# Nanobody mutations at the surface of PilZ

The target is the pilus assembly protein PilZ from Gammaproteobacteria, possibly a single domain of it, and the binder is a nanobody (VHH).

Target sequence: MVDNDRRVHSRTALSAKVKVVHEQFGEFVFSTRDISDGGVFIVLNDEPFAPQLGDKVTVQVQGLPVPAPTLDMVVVRQTNDGFGLQFDQNDE

Starting nanobody: QVQLVESGGALVQPGGSLRLSCAASGFYLILTWVRWYRQAPGKEREWVAGMLFLSGETSYEDSVKGRFTISRDDARNTVYLQMNSLKPEDTAVYYCNVERRRDYWGQGTQVTVSS

The site combines a hydrophobic patch (target L14, I35, V61, L64, P69, L71 and F87) with more polar surfaces around target T12, D37 and the acidic C-terminus. Initially, the nanobody's CDR1 and CDR2 loops cover most of the patch, while CDR3 arginines reach the C-terminus. Numbering is sequential along each chain, not by an antibody scheme, and residues belong to the binder unless assigned to the target.

Structures and effects are all computed, with each call resting on a prediction model's rating of the interface and no laboratory measurement. Each variant is made from, and compared with, the best design so far, called the template.

## Variant 1: F27Y, Y28N, E99R, R101K

With F27Y, Y28N, E99R and R101K, the nanobody is predicted to bind worse, so the starting design remains the template. R99 removes a like-charge pairing with target D37, N28 still meets target P69 and L71, and position 27 makes no lasting contact. However, K101 only grazes target Q86 and Q89, and both it and T32 lose target F87. Poorer packing may outweigh the improved charge match.

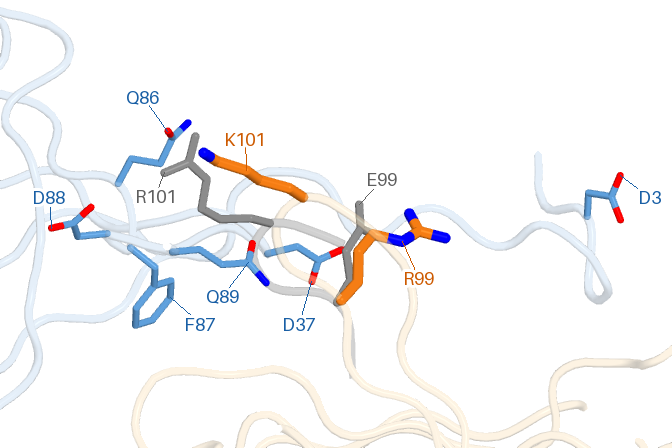
R101K and E99R near target D37, Q86, F87 and Q89, with old side chains gray, new ones orange and target residues blue. Dashes in these pictures mark polar contacts in a single prediction; some don't hold up in repeat predictions, and the text doesn't count them.

## Variant 2: W33Y, E99Y

The pair W33Y and E99Y scores far below the template and is dropped. In the template, W33 packs against and hydrogen-bonds to target T12, while E99 lies beside target D37. The variant cannot be placed reliably, so its contacts are unknown. Removing the acid at 99 is evidently insufficient in this combination.

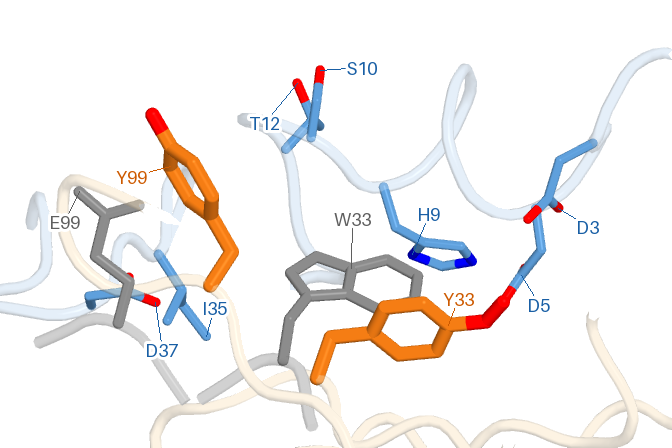
W33Y and E99Y with target T12, I35 and D37.

## Variant 3: Y28G, L31I, E57R, R102H

The predicted effect of Y28G, L31I, E57R and R102H is strongly negative, and none is kept. Beforehand, Y28 and L31 together cover target V61, P69 and L71, E57 skims target T12, and R102 pairs with target E92. No dependable pose emerges, plausibly because glycine removes a packing ring and histidine is a poor substitute for arginine's charge.

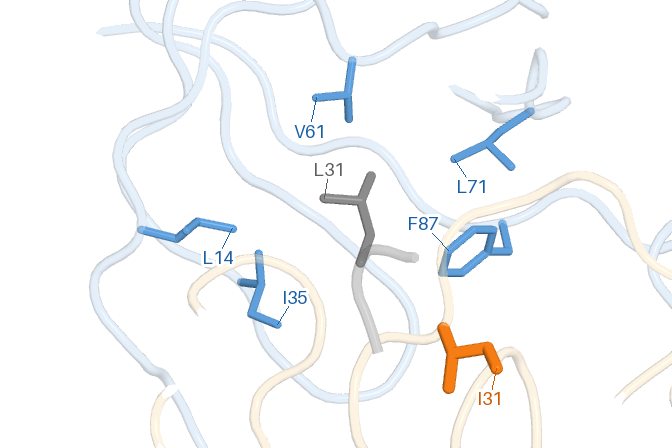
L31I overlaid on the template's pose, with target V61, L71 and F87.

## Variant 4: L52Y, E99I

A variant carrying L52Y and E99I is predicted to bind much worse and is set aside. L52 originally rests against target T12 and I35, where tyrosine may be too bulky. I99 removes the charge conflict with target D37 but offers no polar partner. The new placement is too uncertain to check either idea.

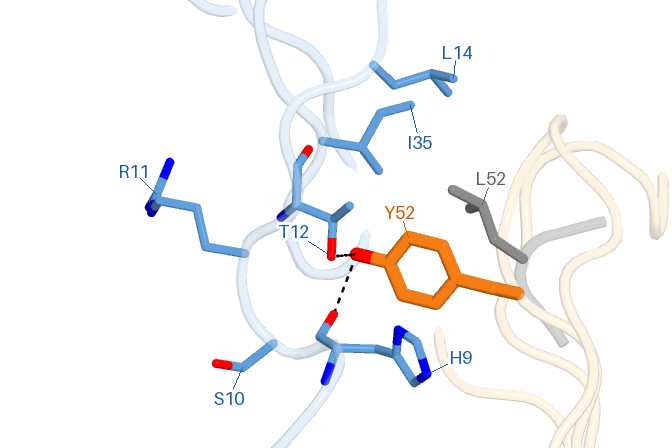
L52Y with target T12, L14 and I35.

## Variant 5: Y28L, R35K

Together, Y28L and R35K score far below the template, which stands. Y28 lies on target P69 and L71, and R35 contacts target V8 while forming a salt bridge with target D37. The variant has no trustworthy pose. Although hydrophobicity and charge are conserved, the flat ring or the branched guanidinium group may matter.

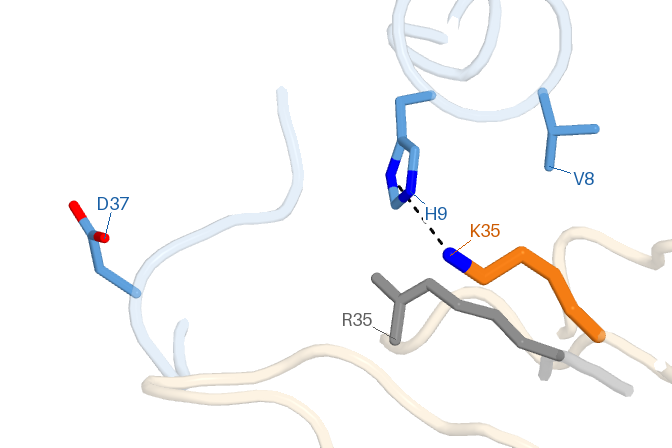
R35K with target V8, H9 and D37.

## Variant 6: T32N, W33F, E57V, E99R

With T32N, W33F, E57V and E99R, the nanobody is predicted to bind better, and it becomes the template. F33 gives up tryptophan's hydrogen bond to target T12 but extends its packing from that residue to target I35, S36 and D37. R99 replaces a negative charge beside target D37 with a positive one. N32 retains target F87, and V57 loses a marginal contact with target T12.

The pose shifts: L31 gains target F87 and S55 gains target L14, while L54 loses target L64 and R101 loses target F87. A better-seated ring and complementary charge are plausible causes, though no mutation is isolated, and E99R also appears in the unsuccessful variant 1.

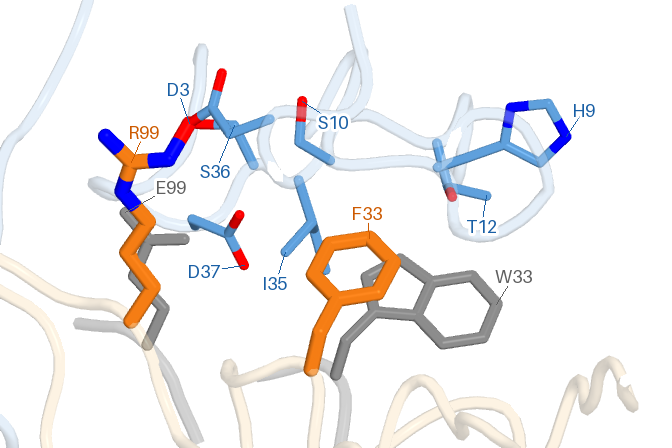
W33F and E99R with target T12, I35, S36 and D37.

## Variant 7: S55V, S59L

S55V with S59L has a large negative predicted effect, and both serines stay. In the template, S55 sits against target L14 and S59 brushes target R7. The variant's binding mode is unresolved. Branched hydrophobic groups may suit these peripheral positions less well than small polar ones.

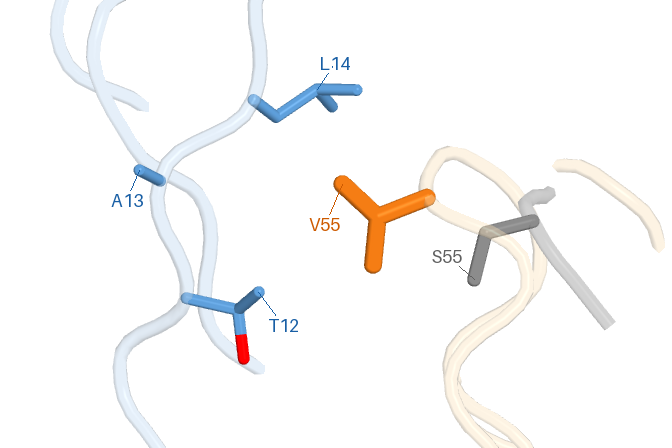
S55V with target T12, A13 and L14.

## Variant 8: R35I, S59K

Combining R35I and S59K gives a design that scores far below the template and is discarded. R35 has been contacting target V8, hydrogen-bonding to the backbone of target H9 and pairing with target D37. Isoleucine can make neither polar interaction, and K59 could bring like charge near target R7. Without a credible pose, both explanations remain inferences.

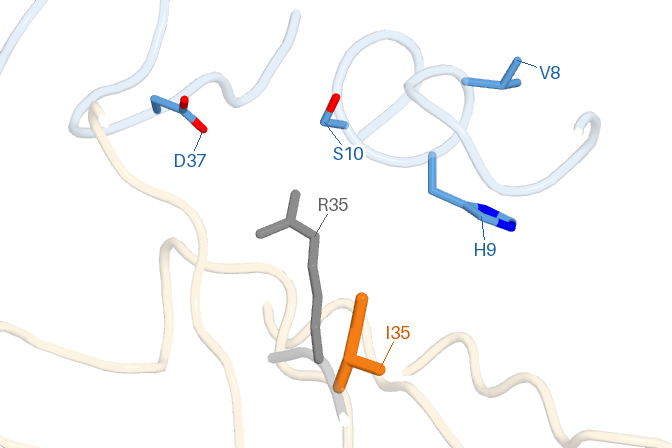
R35I with target V8, H9, S10 and D37.

## Variant 9: R35M, L54Y, R101N, D103H

The design with R35M, L54Y, R101N and D103H is predicted to bind far worse, leaving the template unchanged. Before mutation, L54 touches target L14 and V61, R101 touches target Q89, and D103 has no regular partner. The new contacts cannot be established, but neutral methionine cannot keep R35's salt bridge to target D37, a likely contributor.

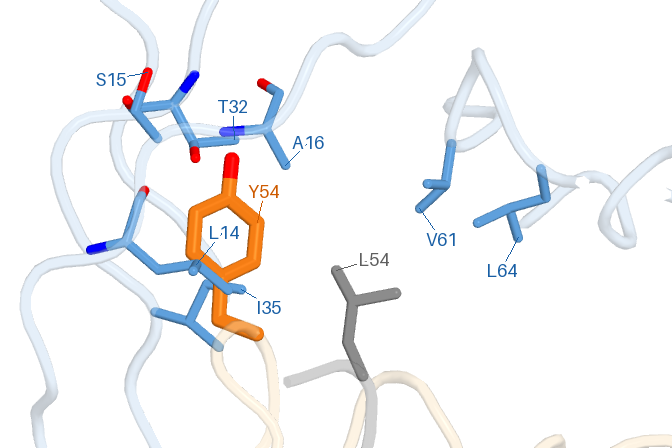
L54Y superimposed on the template's pose, with target L14, V61 and L64.

## Variant 10: S55N, T58S

S55N plus T58S scores above the template, and both mutations are carried forward. N55 touches target L14 more lightly than serine does, and position 58 has no stable target contact in either form. Elsewhere, L52 loses target T12 and L54 loses target L14. These contacts do not explain the gain.

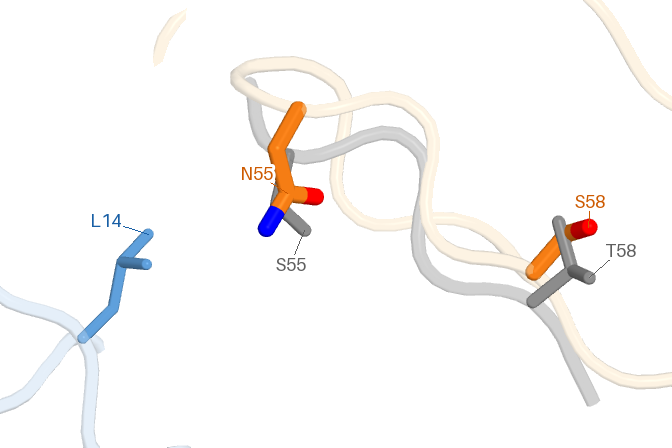
S55N and T58S with target L14.

## Variant 11: I30V, N32S, F33W, R99E

For I30V, N32S, F33W and R99E, the predicted effect is strongly negative, and the template is retained. There, I30 meets target V61 and L71, N32 meets target F87, and F33 spans target S10, T12 and I35 to D37. R99 forms salt bridges with target D3 and D5 while lying against target D37. The variant finds no convincing placement, perhaps partly because those three acids repel E99.

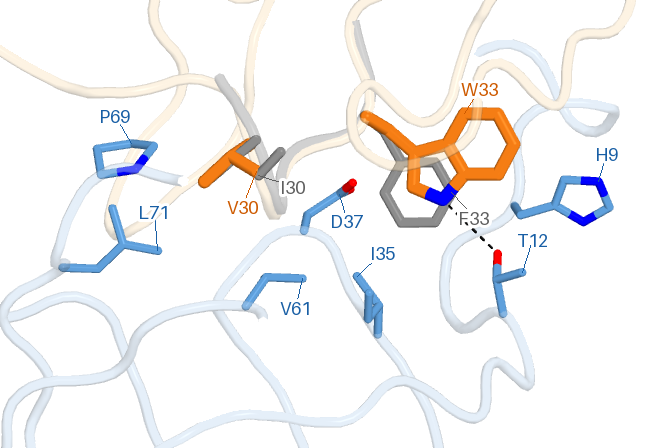
F33W and I30V with target T12, I35, D37, V61 and L71.

## Variant 12: I30M, F33L, S59D, R101K

The set I30M, F33L, S59D and R101K scores far below the template and is not adopted. L33 keeps target S36 and D37 but loses target S10, T12 and I35, and R35 loses target V8. K101 preserves contact with target Q86 and Q89.

Several contacts are added: M30 reaches target P69, D59 settles against target R7, L54 regains target L14, and R99 forms a backbone-to-backbone hydrogen bond with target G38. These may fail to compensate for the missing phenyl ring.

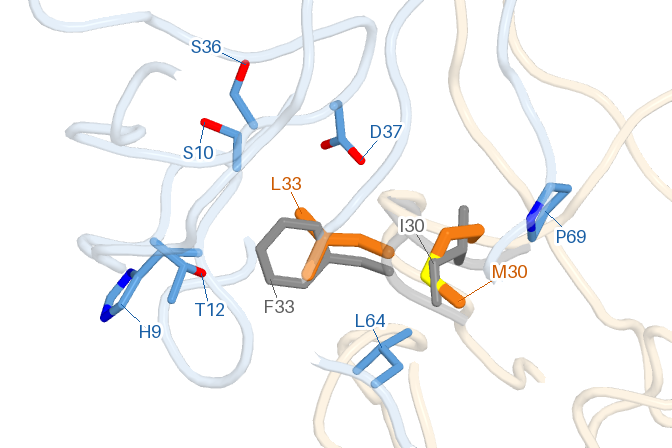
F33L and I30M with target S10, T12, S36, D37 and P69.

## Variant 13: N55E, R100Y

After N55E and R100Y, the nanobody is predicted to bind much worse, so neither is kept. In the template, N55 grazes target L14 and R100 lies against target F87; the variant's contacts are indeterminate. Both mutations make the binder more negative, which may be unfavorable at a site rich in acids.

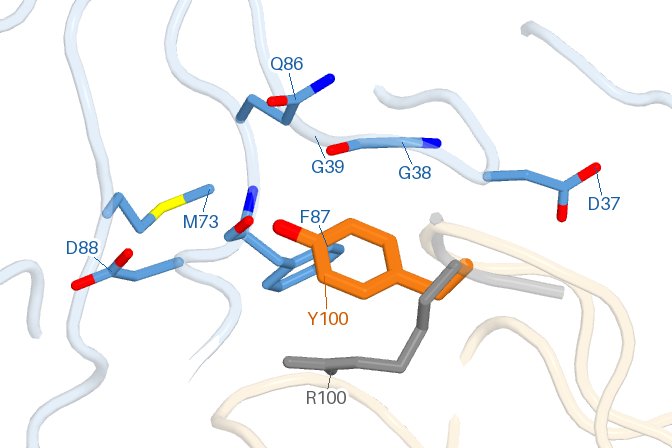
R100Y overlaid on the template's pose, with target Q86, F87 and D88.

## Variant 14: Y28K, L31S, G50R, R99S

Y28K, L31S, G50R and R99S have a large negative predicted effect and are rejected. No reliable complex results, and several causes are possible. Polar residues replace Y28 and L31, which cover hydrophobic target V61, P69, L71 and F87. Arginine adds bulk where G50 just reaches target V8, and serine cannot maintain R99's salt bridges with target D3 and D5.

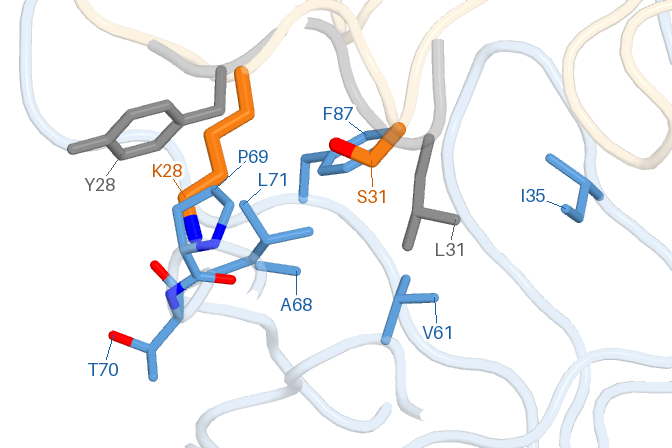
L31S and Y28K placed on the template's pose, with target V61, P69, L71 and F87.

## Variant 15: F33W, N55E

The F33W and N55E variant scores far below the template and is dropped. W33 hydrogen-bonds to target T12 and touches target H9, but abandons target S10, I35, S36 and D37. E55 moves onto target L14, L54 gains target L14 and L64, and R99 gains a salt bridge to target D37. As in variant 12, F33's packing may be worth more than the additions, although the new acid at 55 could also be responsible.

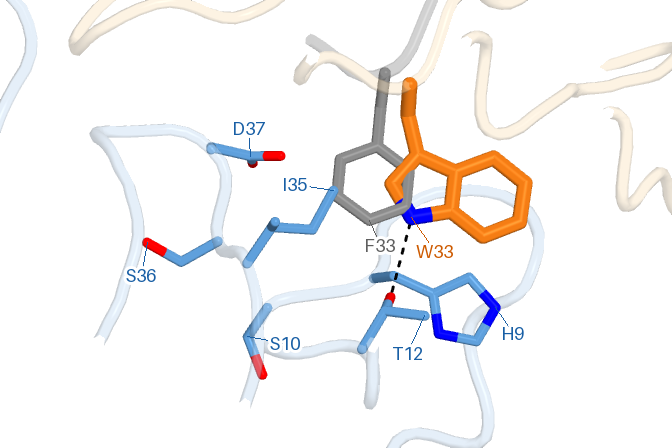
F33W with target H9, T12, I35, S36 and D37.

## Variant 16: I30F, Y104R

With I30F and Y104R, the design is predicted to bind worse, and the template holds. F30 keeps target V61 and trades target L71 for target L64, A68 and P69, while L31 loses target V61. Unlike the unengaged Y104, R104 hydrogen-bonds to the backbone of target D91 and pairs with target E92. The larger ring at 30 may disturb CDR1 packing more than these polar contacts repay.

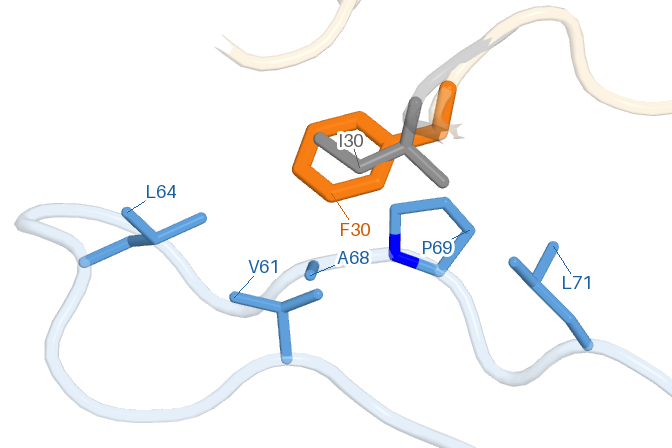
I30F with target V61, L64, A68, P69 and L71.

## Variant 17: Y28I, L54F, R101V, R102S

The predicted effect of Y28I, L54F, R101V and R102S is strongly negative, so all four are discarded. In the template, Y28 covers target P69 and L71, L54 meets target V61, R101 lies along target Q86 and Q89, and R102 skims target E92. The variant's pose is uncertain; altered hydrophobic shapes and the loss of two positive charges could each contribute.

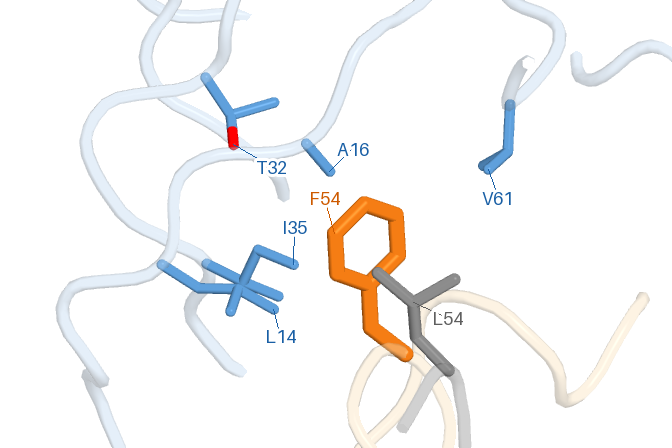
L54F superimposed on the template's pose, with target L14, I35 and V61.

## Variant 18: R35K, L54G

R35K with L54G scores far below the template and is not kept. The mutations affect R35's contacts with target V8 and D37 and remove the side chain that meets target V61. No well-defined pose remains. Lysine may again be an inadequate replacement for arginine, though G54 could equally account for the loss.

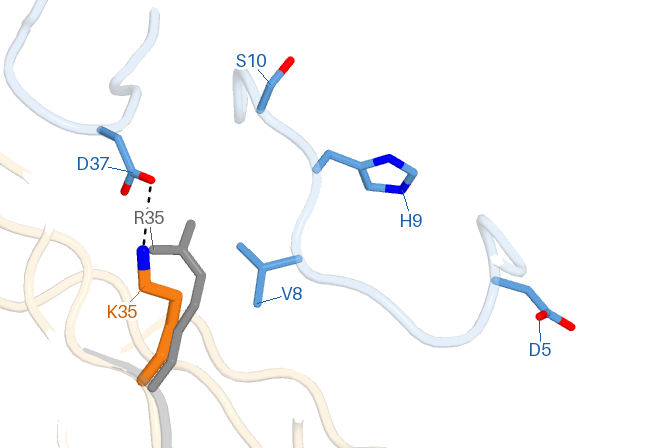
R35K with target D5, V8, H9 and D37.

## The resulting design

Variant 10 is the best overall, carrying T32N, W33F, S55N, E57V, T58S and E99R. It is predicted to bind far better than the starting nanobody, with moderate confidence in the modelled interface.

Final sequence: QVQLVESGGALVQPGGSLRLSCAASGFYLILNFVRWYRQAPGKEREWVAGMLFLNGVSSYEDSVKGRFTISRDDARNTVYLQMNSLKPEDTAVYYCNVRRRRDYWGQGTQVTVSS

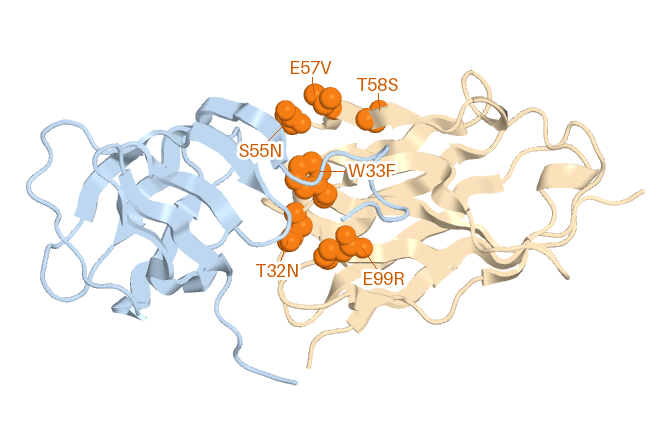
The whole final complex, with the target pale blue, the binder pale orange and side chains that differ from the start as orange spheres.

## What the predictions favor

Because every variant combines mutations, preferences at single positions are inferred. On the hydrophobic patch, the predictions favor aromatic Y28 and aliphatic I30, L31, L52 and L54, covering target I35, V61, P69, L71 and F87. At 33, phenylalanine spans target S10, T12 and I35 to D37 more fully than tryptophan or leucine.

Near target D3, D5 and D37, they favor arginines at 35 and 99, and every variant replacing R35 scores far below its template, even with lysine. R100 and R101 supply packing along target Q86, F87 and Q89. At 55, a neutral polar residue appears preferable to valine or glutamate.

The predictions argue against an acid at 99, stripping CDR3 of its arginines, and resizing the hydrophobic side chains or making them polar. Extra contacts elsewhere do not appear to make up for disturbed CDR1 packing.